User: The target is a CsbD family protein from Okeania hirsuta, possibly just one domain of it: MEQVNAFKGQWEEKGEALQGLKDGLAGGEMPEDIEGTISSLKEMIATGTTKVGEWGPQVEEAQSGAKSAFDQFTSLLASVTASE

The starting binder is a 94-residue minibinder: DERRRREEEEERREEEEAKRLLKEYKREIKEDLRDAFSLVMEGLKRIFEIFRLLAKYLRNSNPELAEELEEMDIEAALSKIKELEPETLAKIDS

The two are predicted to dock like this:
Amino acid sequence: MEQVNAFKGQWEEKGEALQGLKDGLAGGEMPEDIEGTISSLKEMIATGTTKVGEWGPQVEEAQSGAKSAFDQFTSLLASVTASE
Amino acid sequence: DERRRREEEEERREEEEAKRLLKEYKREIKEDLRDAFSLVMEGLKRIFEIFRLLAKYLRNSNPELAEELEEMDIEAALSKIKELEPETLAKIDS
């Protein structure tokens, strides 16, 4: 979850920059490197799409790890109880 | 025998508390992920709005690039994310 929260902060900062770019364009301000700007925006799309696709497997891995740790703990407690 | 019974009772209480904490943690994770999905979709919408604005300025100087930007399908990108959100959240509950 720490990785998701870090991404949210980074994405929010990028969202503020996007709003600034949008407002500038509406006012007639053009970026100095239009093709570079487009490439950066395409990269942001790819990054966002890739990240959302990664969250499912990451949740699945964390859930499996938590279940394994819980089962291991439960087995240890049962072993201690059985040994007296 | 009395010691064994006390240990079993304490073990049961600890297990119940751990289950309760896990449920609270799952709820917290789901809320964080819902927020993250929303932020990504909002960002993509802004990017496509920017592309439409850029296309207007490029129409005369680079009409092929302007058409490319106007033809980019925001609905396809958003649809993928909308499908992934419930699937991802469901993994937390299972």

Where do they meet?

Advisor: The binder's long first helix lies along the target's helices, against hydrophobic residues such as W11, L18, L25, L41, I45, V52 and W55. The target's K8, K22, K42 and E60 supply salt bridges, and the binder's other two helices add contacts alongside. All structures here, and every gain, loss or tie in binding, are computed estimates rather than measurements.

User: Suppose someone swaps D35E+A36K+L44I+L84P into the binder. Is that an upgrade for binding?

Advisor: No, the prediction is more of a wash. Binder E35 keeps the salt bridge to target K8, K36 adds target F7 to its neighbors, and I44 still touches target I45. Proline, usually a poor fit in helices, gives up position 84's contact with target V52. Gains and losses may cancel, and the starting design stays.

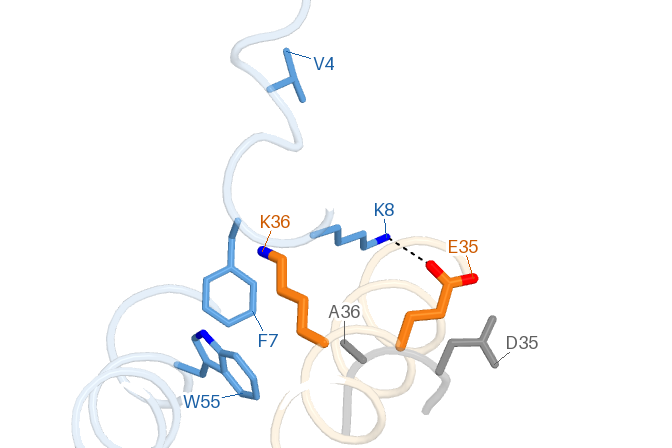
Binder mutations A36K and D35E beside target V4, F7, K8 and W55, with old side chains gray, new ones orange and target residues blue. Only one of the repeated predictions is pictured each time, with dashes for its possible hydrogen bonds; the description keeps to bonds found in a majority of the models.

User: Does the binder bind better or worse after L33F+F37L?

Advisor: Worse, according to the prediction. Originally, binder L33 and F37 both rest against target W55, also reaching V4 and V52 respectively. The variant has no reliable docked arrangement, so its contacts can't be read. Side-chain shape may matter around that tryptophan, since both replacements are still hydrophobic.

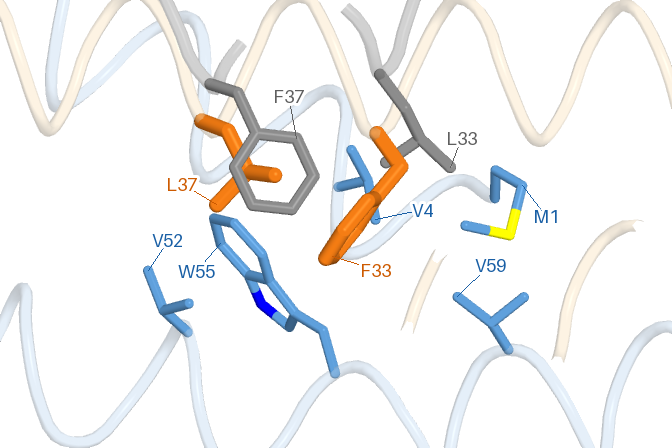
L33F and F37L with target M1, V4, V52, W55 and V59.

User: Could F37V+I92L boost affinity for the target?

Advisor: No, predicted affinity falls. Binder V37 still touches target V52 and W55, and L92 still touches target V59, so the contacts don't explain the drop. Valine may cover the patch less fully than a phenylalanine ring, though neither mutation is tested alone.

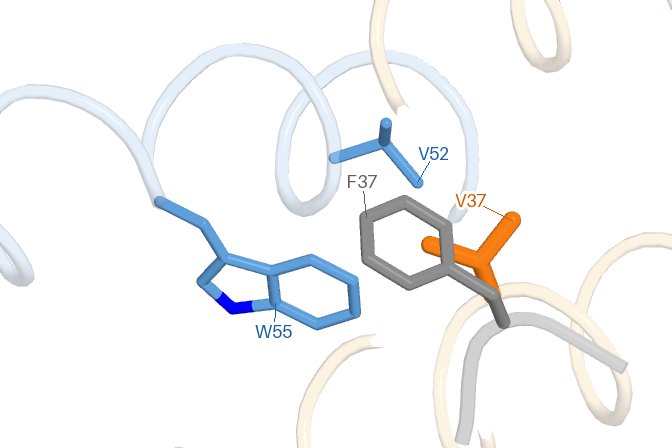
F37V with target V52 and W55.

User: Would D35N+L65M be an upgrade?

Advisor: No, modelled binding is about even. Binder N35 trades the salt bridge with target K8 for a hydrogen bond, while M65 keeps target I38 and also reaches E35 on the target. A neutral polar partner appears adequate for that lysine.

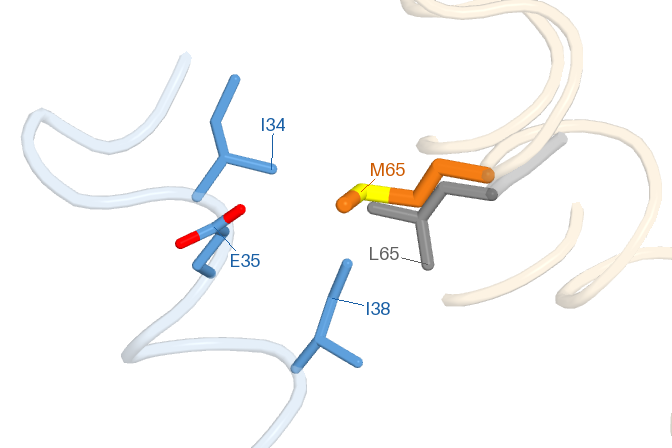
L65M with target I34, E35 and I38.

User: Is binding better or worse with I47Y+F51Y?

Advisor: It is predicted to be worse. Binder I47 normally nestles among target L18, L41, M44 and I45, and F51 meets target I38, L41 and I45. With tyrosines, the binder can't be placed with any certainty. Extra bulk and hydroxyl groups plausibly suit this greasy surface poorly.

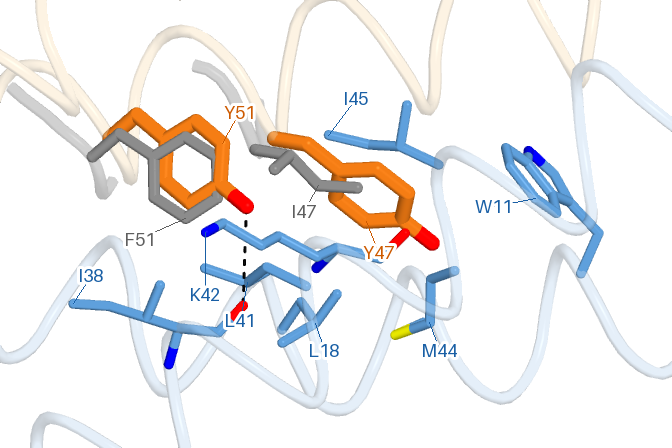
I47Y and F51Y with target W11, L18, I38, L41, K42, M44 and I45.

User: Could G43I+I47T strengthen binding?

Advisor: No, it is expected to weaken it. Where glycine only grazes the target, binder I43 contacts W11, G15, L18 and M44. But the smaller, more polar T47 loses target L18 and M44, and binder V40 loses target W11 and G48. Either crowding at 43 or poorer filling at 47 could be responsible.

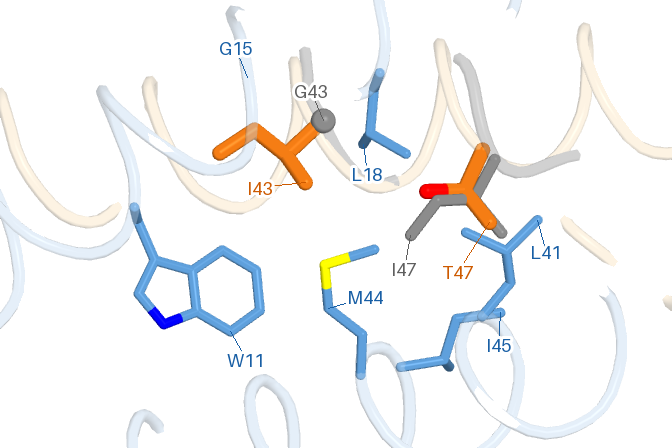
I47T and G43I with target W11, G15, L18, L41, M44 and I45.

User: Suppose the binder takes R4E+E7M+D35N+L69I. Is that an upgrade?

Advisor: No, the computed result is essentially a tie. Binder N35 again hydrogen-bonds to target K8, and I69 retains target I38. Binder M7 picks up T81 and E84 at the target's tail, while the binder's E4 has no lasting partner. These peripheral changes seem to matter little.

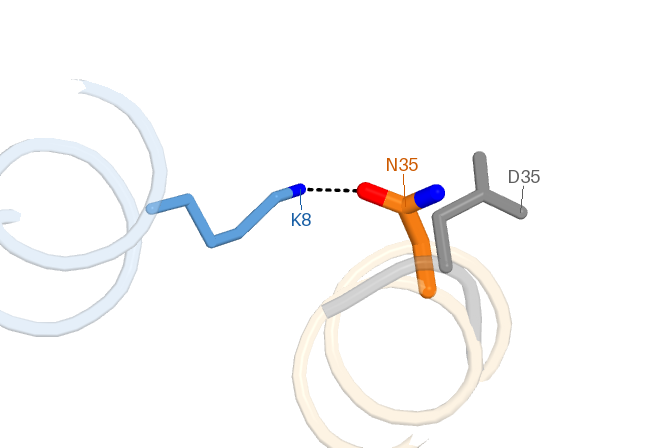
D35N with target K8.

User: Would the binder bind better or worse after L22I+V40I?

Advisor: Worse, the prediction suggests. Binder L22 starts without a steady partner, whereas V40 sits among target F7, W11, G48 and V52. The variant yields no trustworthy complex to inspect, but one possibility is that position 40 lacks room for another carbon.

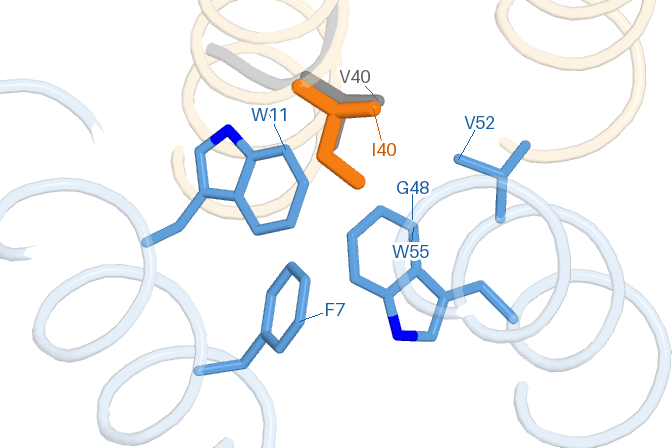
V40I with target F7, W11, G48, V52 and W55.

User: Could R4S+D32L+F37Y+E68D raise affinity?

Advisor: No, modelled affinity drops. Binder L32 spreads over target M1, V4, N5 and K8 but forfeits the K8 salt bridge, and the shorter D68 loses the bridge to target K42. Binder Y37 keeps target V52 and W55, and S4 stays clear of the interface. The lost charge pairs may contribute, though this is also another setback involving F37.

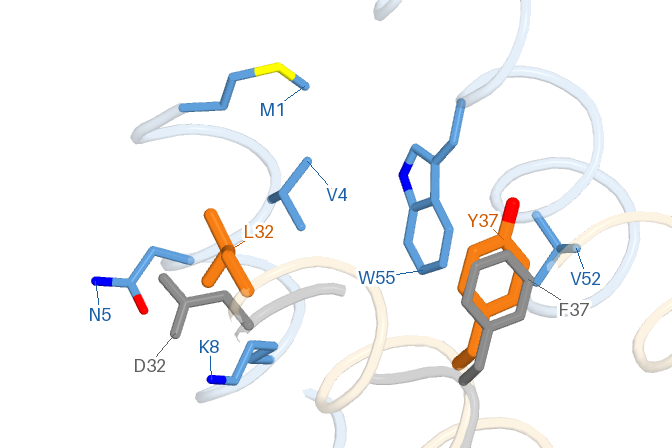
D32L and F37Y with target M1, V4, N5, K8, V52 and W55.

User: Would swapping in A36E+L39D be an upgrade?

Advisor: No, it is predicted to make little difference. Binder E36 keeps target K8 and W55 and adds F7. Binder D39 gives up leucine's contacts and sits near the like-charged target E12. That looks unfavorable, so the added packing may be compensating. The starting design remains the best design so far.

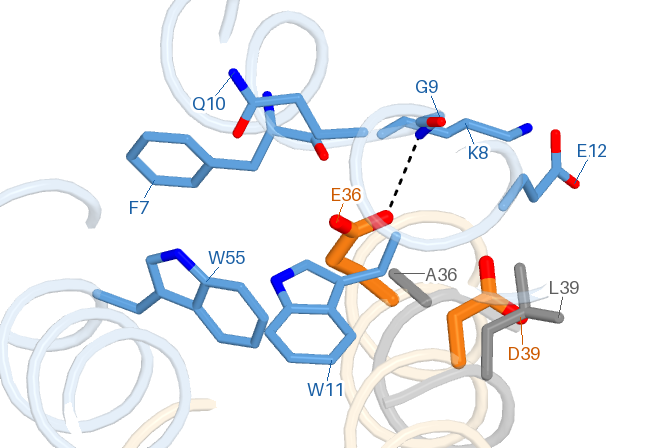
A36E and L39D with target F7, K8, G9, Q10, W11, E12 and W55.

User: Is the binder better or worse after L44F+Y57H?

Advisor: Far better, in the prediction. Binder L44 touches only target I45, while F44 also reaches W11 and G48. Glycine has no side chain, so it plausibly leaves room for a ring next to the tryptophan. Binder H57 preserves tyrosine's hydrogen bond to the target L25 backbone and its packing on L25 and M30. F44 looks the likelier cause, but the two aren't separated. Both carry forward into the new best design so far.

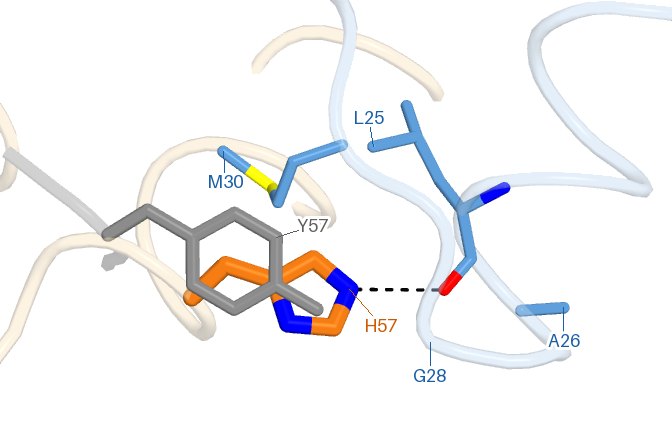
Y57H with target L25, A26, G28 and M30.

User: Could adding E15I+G43N boost affinity?

Advisor: Yes, it is expected to. Binder I15 meets target T74, where glutamate has no regular contact. Binder N43 packs against target W11 and L18 and hydrogen-bonds to the W11 backbone, although binder L39 and R46 lose their backbone hydrogen bonds. Asparagine may suit this spot by both filling space and offering a polar group. Both mutations are kept.

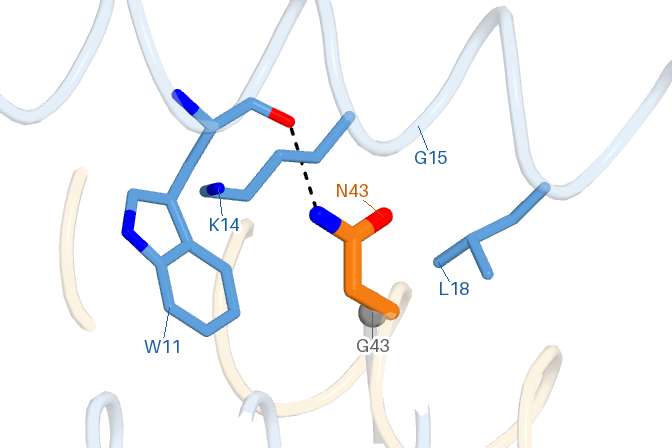
G43N with target W11, K14, G15 and L18.

User: Suppose A18F+K26N+L39V+L84T goes on top of that. Is it an upgrade?

Advisor: Yes, a predicted upgrade. Binder F18 covers target A69 as well as F70 and F73, and binder I15 and L22 now join in on F70, suggesting a fuller hydrophobic cluster. Binder N26 hydrogen-bonds to target Q63, V39 shifts from target K8 to W11 while keeping E12, and T84 retains target V52. Binder D32 exchanges its K8 salt bridge for a hydrogen bond to target N5. All four mutations carry forward, with no way to divide the credit.

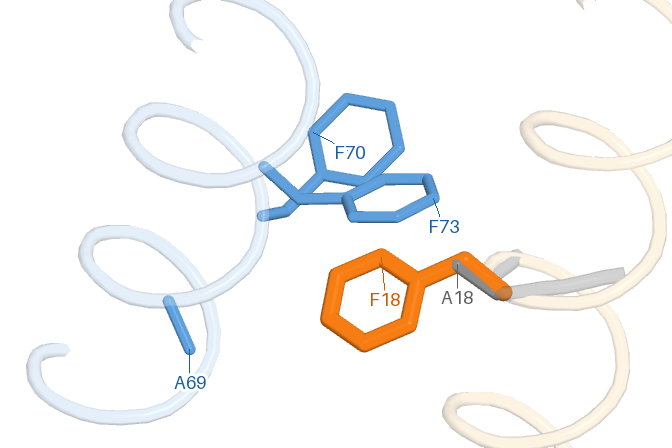
A18F with target A69, F70 and F73.

User: Is binding better or worse after K19R+K80D?

Advisor: Neither, it is computed to be similar. Binder R19 leans on target F70 as lysine does, and position 80 only brushes target T49 with either charge. With so little changing at the interface, the best design so far stays.

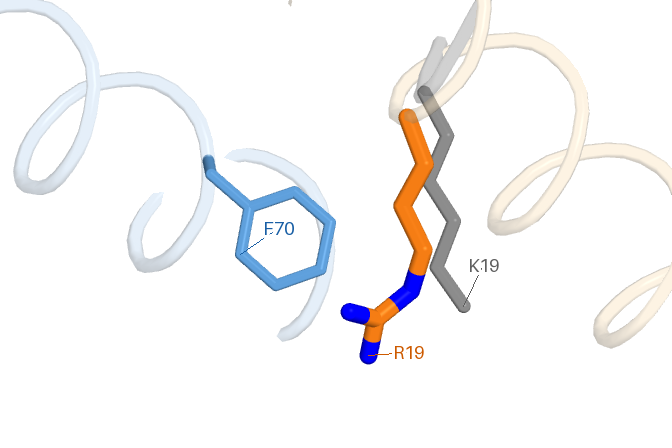
K19R with target F70.

User: Could I50M+L69W+K80R+I81V improve binding?

Advisor: No, predicted binding is far weaker. Binder M50 keeps isoleucine's target partners, L18, L21, K22, L25 and L41, and W69 adds target K42 to I38. The shorter V81 loses target V52, and R80 makes no stable contact. Farther off, binder N26, D32 and D35 lose their polar links to target Q63, N5 and K8. The bulky tryptophan or altered hydrophobic packing might shift the helices, but no single cause is isolated.

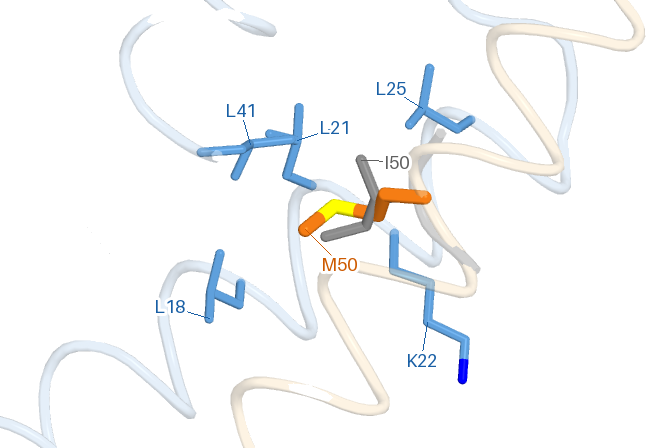
I50M with target L18, L21, K22, L25 and L41.

User: Would L22I+S38D be an upgrade?

Advisor: No, expected binding stays level. Binder I22 touches target F70 just as leucine does, and position 38 doesn't engage the target either way. This tolerance of L22I points toward V40I as the earlier problem, although the surrounding design has since changed.

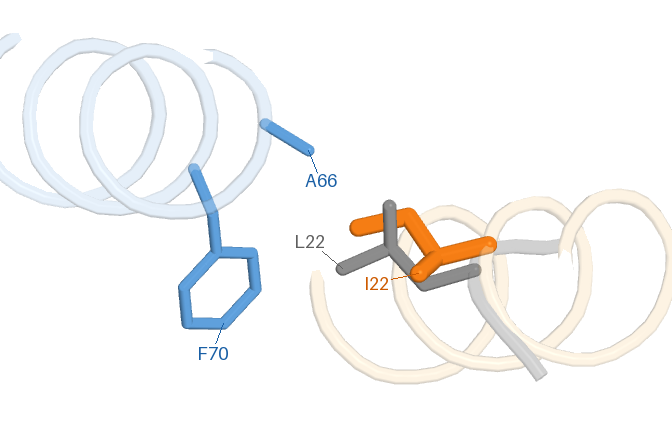
L22I with target A66 and F70.

User: Which design is best overall?

Advisor: The one carrying E15I+A18F+K26N+L39V+G43N+L44F+Y57H+L84T, which is predicted to bind far better than the start, with a confidently modelled interface. Its sequence is: DERRRREEEEERREIEEFKRLLKEYNREIKEDLRDAFSVVMENFKRIFEIFRLLAKHLRNSNPELAEELEEMDIEAALSKIKETEPETLAKIDS

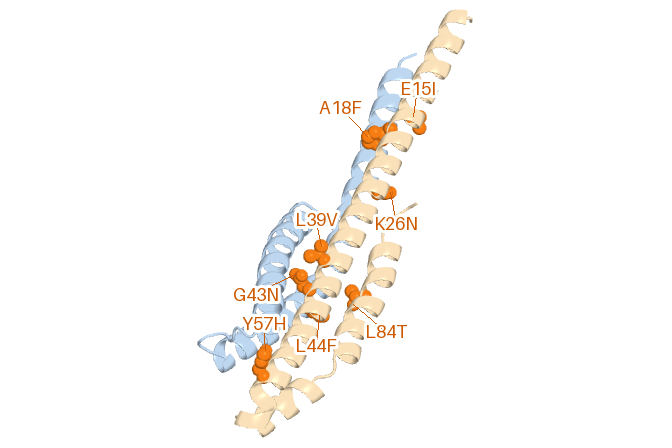
The whole final complex, with the target pale blue, the binder pale orange and side chains that differ from the start as orange spheres.

User: So what does this target want from a binder?

Advisor: The predictions favor a long, closely fitted hydrophobic face. At its center, binder V40 meets target F7 and V52, F44 spans target W11, I45 and G48, and I47, I50 and F51 cover the surface around target L18 and L41. On one side, binder L33 and F37 hold target W55, with I81 against target V52, while binder I15 and F18 form a further patch on target F70.

For polar contacts, they favor asparagines at binder 43 and 26, facing the target's W11 backbone and Q63, and a hydrogen-bonding ring at 57 for the target's L25 backbone. Binder acids pair with target K8, K22 and K42, though asparagine also serves at 35. Binder positions 4, 19 and 38 appear forgiving.

They argue against replacing binder F37 or I47, enlarging V40, and the combined change to I50, L69, K80 and I81. Because mutations come in groups, these warnings about individual positions remain inferences.